Edits to an antibody Fv against Maeo_1037

The target is the UPF0179 protein Maeo_1037 from Methanococcus aeolicus: MDKRITLIGSKIAKTGNEFIYCGVLEECSECRFKKICHDGLIVGKRYRIVSVRSAKHPCIAYGDGVKVIEVEPSNNFTILIESKKALEGLTLSHSDIQCNNILCKYYNLCHSEGMPEKYKIMELHEKIKCPKGNSLIKATVSTIN

The starting Fv, with VH and VL each numbered sequentially, is: VH: QVQLQESGPGLVKPSQTLSLTCTVSGYSISSGYHWHWIRQHPGKGLEWIGSIFYEGDTWYNPSLKSLVTISADTSKNQFSLKLSSVTAADTAVYYCARDWEGSHPYYMDVWGQGTTVTVSS VL: DIQMTQSPSSVSASVGDRVTITCKASQGIRTWVAWYQQKPGKAPEPLIYEASTLQSGVPSRFSGSGSGTDFTLTISSLQPEDFATYYCQQAQAFPPTFGQGTKLEIK

Nothing here has been measured at the bench; every structure and every outcome is a computed prediction.

Q: So if I introduce VL p.Arg30Val, in CDR-L1, does predicted binding go down?

A: Yes, it probably drops. The edit trades a long, positively charged side chain for a short, branched, hydrophobic one. Neither this design nor the starting Fv can be placed on the target with confidence, so there are no reliable contacts to explain the difference. The starting Fv remains the incumbent, our best design so far.

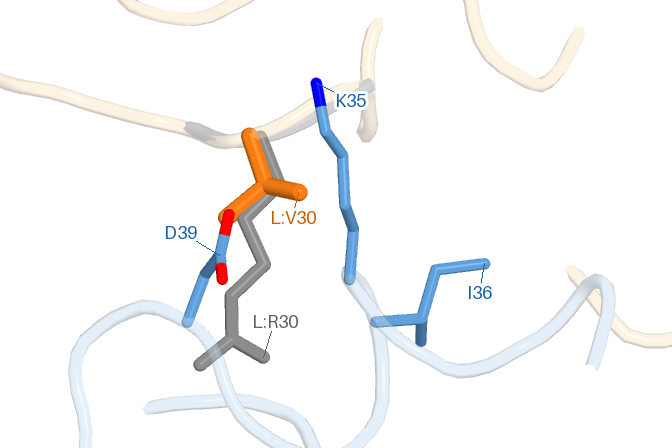
VL p.Arg30Val, with the old binder laid onto the new pose, the old side chain in gray, the new one in orange and target Lys35, Ile36 and Asp39 in blue. Only one of the repeated predictions is pictured each time, with dashes for its possible hydrogen bonds; the discussion ignores those that don't recur across predictions.

Q: Help me check this one: is the VH p.His34Gln version, edited in CDR-H1, predicted to be a better binder than the incumbent?

A: No, it is probably a poorer one. Glutamine keeps some of histidine's capacity for hydrogen bonding but gives up the ring. The Fv still has no well-defined position on the target, so we cannot say what either residue touches. We keep the starting Fv.

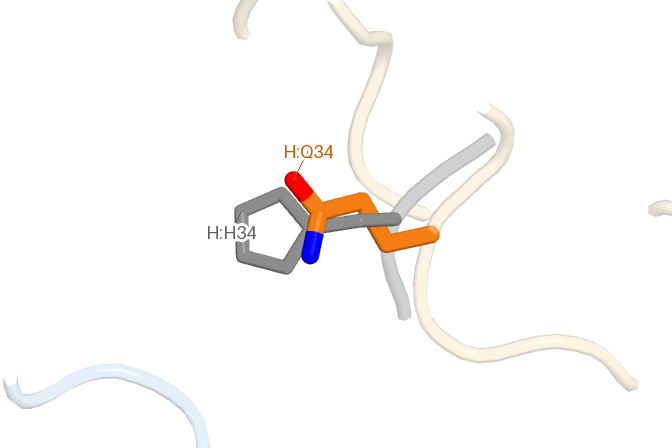
VH p.His34Gln, with no target residue near enough to be drawn.

Q: Is the VH p.His34Tyr design worth pursuing for binding?

A: Yes, it is predicted to bind better. With histidine the placement was uncertain, and with tyrosine a credible complex appears. VH Tyr34 lies against target Lys85, in a helical stretch, and forms a hydrogen bond to its backbone. A plausible reading is that the larger ring covers the hydrocarbon part of the lysine while the hydroxyl reaches the main chain, which helps fix the orientation of the Fv. This design becomes the incumbent.

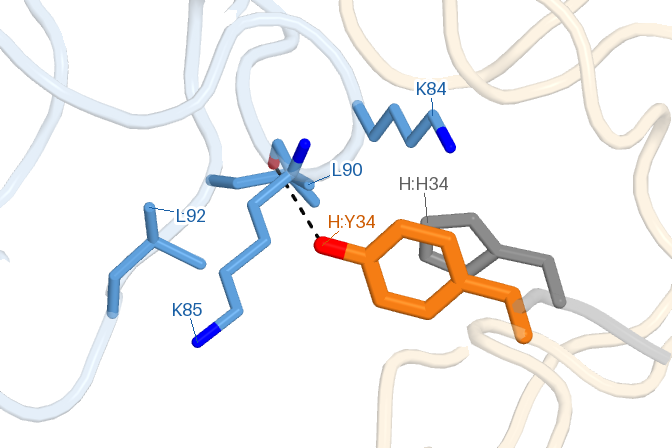
VH p.His34Tyr beside target Lys84, Lys85, Leu90 and Leu92.

Q: If I now introduce VH p.Tyr33Trp, next door in CDR-H1, does binding go down?

A: Yes, predicted binding drops sharply. In the incumbent, VH Tyr33 rests against target Lys84 and Lys85. With tryptophan, the Fv no longer settles into a dependable position. Aromatic rings often sit well along lysine side chains, but the bulkier indole may not fit this spot. The incumbent stays.

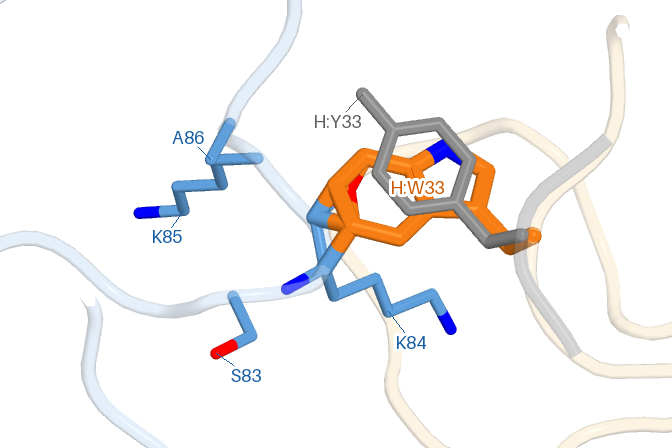
VH p.Tyr33Trp with target Ser83, Lys84, Lys85 and Ala86.

Q: Would you expect the VH p.His104Phe version, edited in CDR-H3, to be a better binder than the incumbent?

A: No, it is a far poorer binder in the prediction. VH His104 only grazes target Ser83 and Ala86, yet with phenylalanine the whole complex becomes uncertain. Such faint contacts do not explain so large a loss. Perhaps the smaller, polar ring helps the loop hold its shape. We keep the histidine.

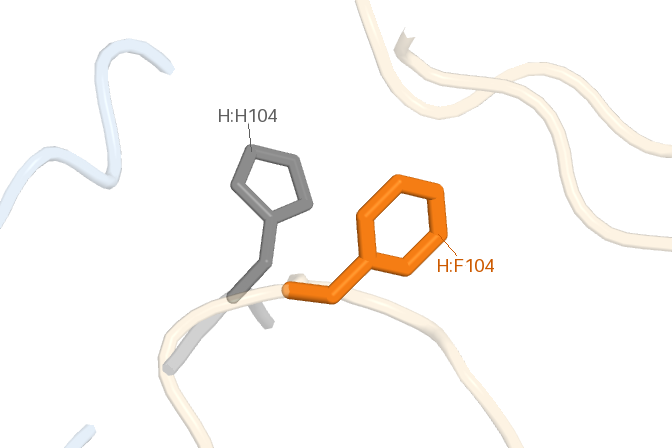
VH p.His104Phe, with no target residue within drawing distance.

Q: Back in CDR-H1, is VH p.Tyr33Phe worth pursuing for binding?

A: No, it is computed to bind far worse. Phenylalanine keeps the ring that lies against target Lys84 and Lys85 and removes only the hydroxyl, but the Fv can no longer be placed reliably. Excess bulk therefore cannot be the whole story at this position. Together with the tryptophan result, this suggests that both the shape and the polar tip of tyrosine matter. The edit is set aside.

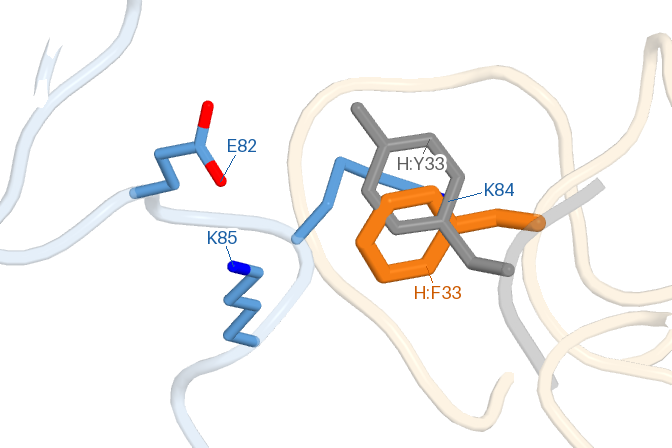
VH p.Tyr33Phe near target Glu82, Lys84 and Lys85.

Q: So if I introduce VL p.Gln92Arg, in CDR-L3, does binding go down?

A: No, predicted binding goes up. VL Gln92 forms a hydrogen bond to Glu88 in a target loop, and arginine turns that into a salt bridge. The neighbours adjust: VL Arg30 gives up its own salt bridge with Glu88 and hydrogen bonds to the backbone of target His125, while VH Pro105 gains contact with target Leu87. The benefit may come from this division of labour, with the acid still paired and VL Arg30 free to bond elsewhere. The edit joins VH Tyr34 in the new incumbent.

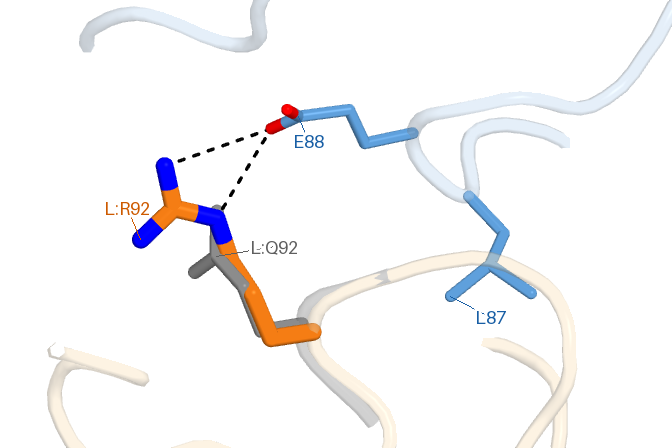
VL p.Gln92Arg with target Leu87 and Glu88.

Q: I would welcome your help here: is the VH p.Tyr34Ser version a better binder than the incumbent?

A: No, it is predicted to be much poorer. Tyrosine's packing and backbone hydrogen bond at target Lys85 vanish, and serine makes no lasting contact. The Fv shifts, bringing VH Phe53 onto Lys85 and VH Tyr54 onto target Lys84. Meanwhile VH Tyr33 leaves Lys85, and the hydrogen bonds from VH Asp57 to target Ser93 and from VH Trp59 to the target Thr91 backbone break. A hydroxyl apparently does little here without the ring that gives it reach. Tyrosine stays.

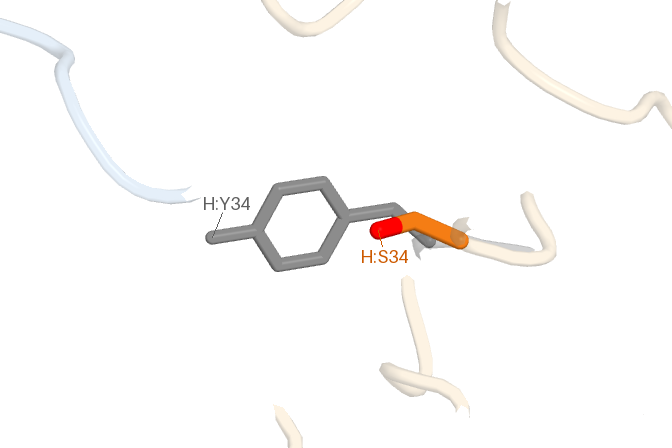
VH p.Tyr34Ser, with no target residue close enough to show.

Q: Is VH p.Asp57Asn, in CDR-H2, worth pursuing for binding?

A: No, it is expected to bind worse. Aspartate hydrogen bonds to Ser93 on a target strand, whereas asparagine, similar in size but neutral, merely brushes it. VH Pro105 also loses target Leu87. There are gains, from the VH Gly102 backbone to target Lys84, from VL Arg30 to target His125, and between the backbones of VL Arg92 and target Glu88, but they evidently do not compensate. The carboxylate is likely the better acceptor for the serine hydroxyl, and we retain it.

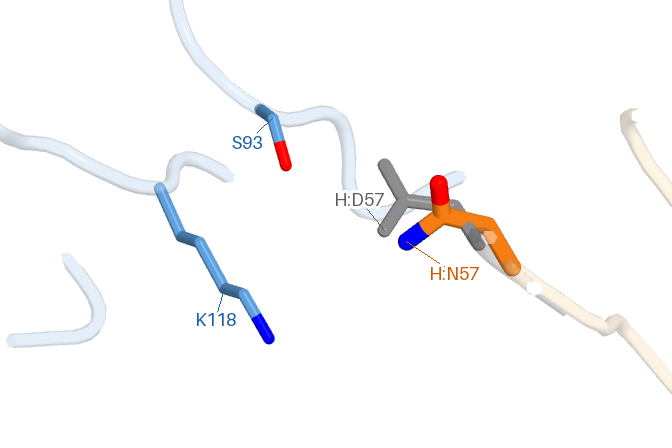
VH p.Asp57Asn with target Ser93 and Lys118.

Q: If I introduce VH p.Tyr33Asp, does binding go down?

A: Yes, it falls steeply in the prediction. In the present incumbent, VH Tyr33 hydrogen bonds to target Glu82 and lies against Glu82, Lys84 and Lys85. Aspartate leaves no trustworthy complex. An acid might look attractive beside lysines, but it offers little packing surface and could be repelled by Glu82. Like tryptophan and phenylalanine, it cannot stand in for tyrosine, so the incumbent holds.

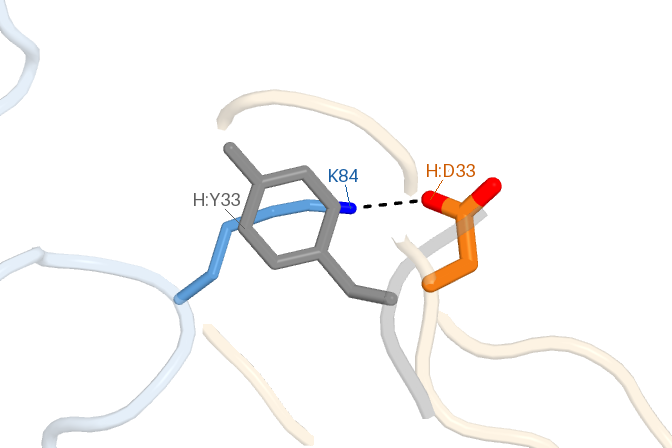
VH p.Tyr33Asp with target Lys84.

Q: Check this one with me: is the VH p.Tyr34Arg version a better binder than the incumbent?

A: No, it is modelled as a far poorer one. Tyrosine's hold on target Lys85 gives way to an Fv with no clear placement. Arginine has length and can donate hydrogen bonds, but it is flexible and would bring positive charge toward target Lys84 and Lys85. Since histidine, glutamine and serine also fall short, the position seems to call for a rigid ring with a polar group at its far end. We stay with tyrosine.

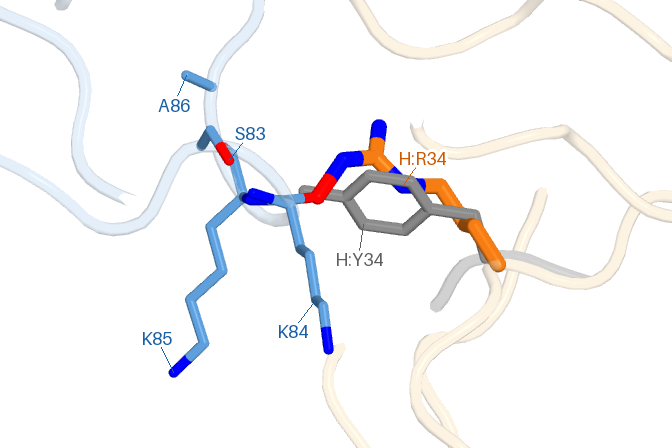
VH p.Tyr34Arg with target Ser83, Lys84, Lys85 and Ala86.

Q: Is VH p.Ser103Asp, in CDR-H3, worth pursuing for binding?

A: Yes, it is predicted to bind better. Serine only skims target Ser83, Lys84 and Lys127. Aspartate forms a salt bridge with Lys127 and a hydrogen bond to Ser135, both in target loops, although VL Phe94 loses contact with target Leu87. The likely gain is that a slightly longer, charged side chain engages polar partners that serine left largely unused. We carry this edit into the incumbent.

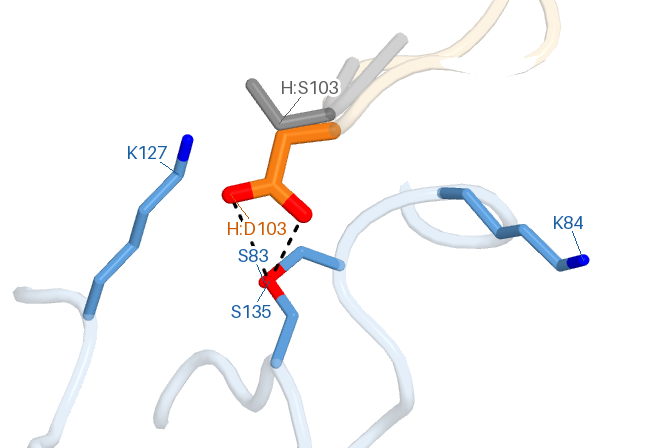
VH p.Ser103Asp among target Ser83, Lys84, Lys127 and Ser135.

Q: So if I introduce VL p.Phe94Met, in CDR-L3, does binding go down?

A: Yes, computed binding drops. Both residues lie against target Gly89 and Leu90 and share a main-chain hydrogen bond with target Glu88. Methionine even adds contact with target Leu87, and VL Ala93 meets Glu88. Elsewhere, however, VH Asp57 loses its bond to target Ser93 and VH Pro105 comes away from target Lys85. The flat, rigid ring may seat the Fv better than a flexible chain does, so extra local contact need not improve the whole interface. Phenylalanine remains.

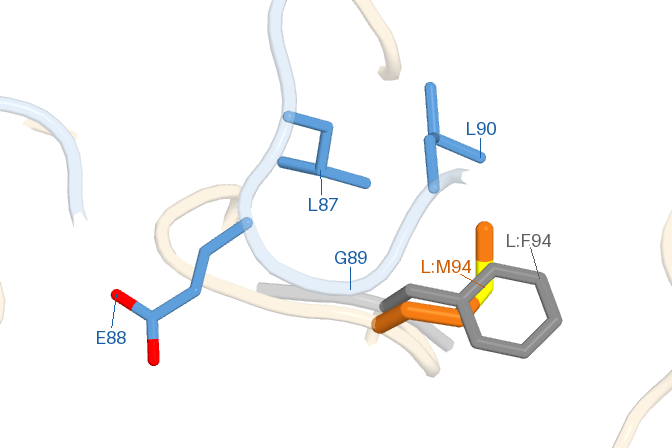
VL p.Phe94Met with target Leu87, Glu88, Gly89 and Leu90.

Q: What is your view of the VH p.Pro105Val version, edited in CDR-H3: is it a better binder than the incumbent?

A: No, it is predicted to be far poorer. Proline nestles against target Lys84, Lys85, Ala86 and Leu87, where the helix runs into a loop, and with valine no convincing complex forms. Valine is similar in size and also nonpolar, so the loss may reflect proline's ring, which restrains the backbone and presents a compact surface. The incumbent is unchanged.

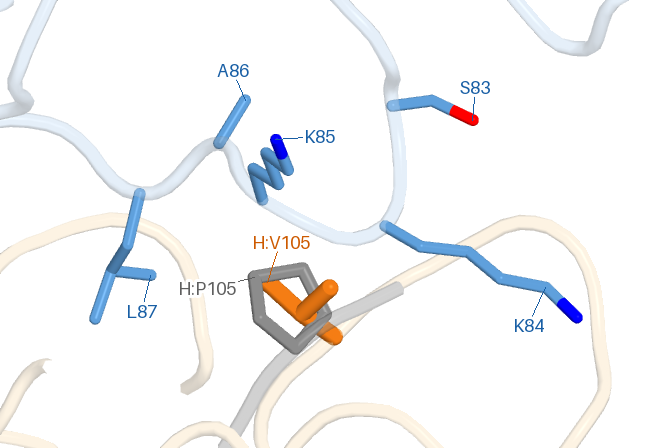
VH p.Pro105Val with the target stretch from Ser83 to Leu87.

The best design of the series carries VH p.His34Tyr/p.Ser103Asp and VL p.Gln92Arg. Its predicted binding is far better than that of the starting Fv, though confidence in the modelled interface is only moderate. Its sequence is: VH: QVQLQESGPGLVKPSQTLSLTCTVSGYSISSGYYWHWIRQHPGKGLEWIGSIFYEGDTWYNPSLKSLVTISADTSKNQFSLKLSSVTAADTAVYYCARDWEGDHPYYMDVWGQGTTVTVSS VL: DIQMTQSPSSVSASVGDRVTITCKASQGIRTWVAWYQQKPGKAPEPLIYEASTLQSGVPSRFSGSGSGTDFTLTISSLQPEDFATYYCQQARAFPPTFGQGTKLEIK

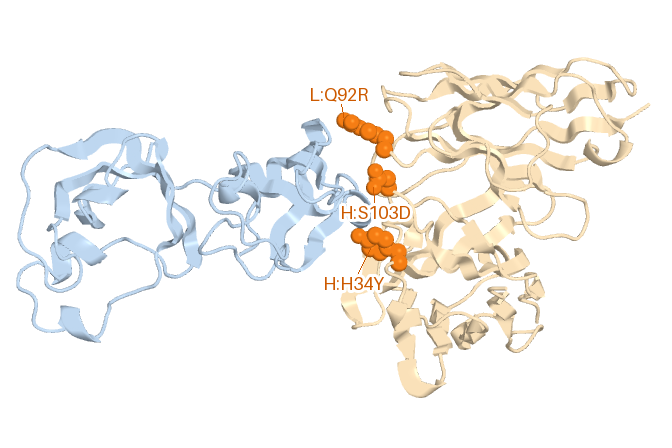
The whole final complex, with the target in pale blue, the binder in pale orange and the side chains that differ from the start as orange spheres.

So what does this target want from a binder? The predictions favor a close fit along target Lys84 to Ser93. At the helical end, they favor tyrosines at VH 33 and 34 against Lys85, and proline at VH 105. Target Leu87 and Leu90 take aromatic cover, with VH Tyr106 on both and VH Trp59 and VL Phe94 on Leu90, while VL Trp32 lies on target Leu124. Of those aromatics, only VL Phe94 has been tested by an edit.

Around this core, the predictions favor matched polar partners: arginine at VL 92 for target Glu88, aspartate at VH 103 for target Lys127 and Ser135, and aspartate at VH 57 for target Ser93. The target's main chain matters in the modelled interface too, bonding with VH Tyr34 at Lys85, VL Phe94 at Glu88, VH Trp59 at Thr91, and VL Arg30 at Leu124 and His125.

The predictions argue against replacing VH Tyr33 or Tyr34, neutralizing VH Asp57, or giving up the rings of VH Pro105 and VL Phe94. They also warn against assuming that a lightly engaged residue such as VH His104 is free to change.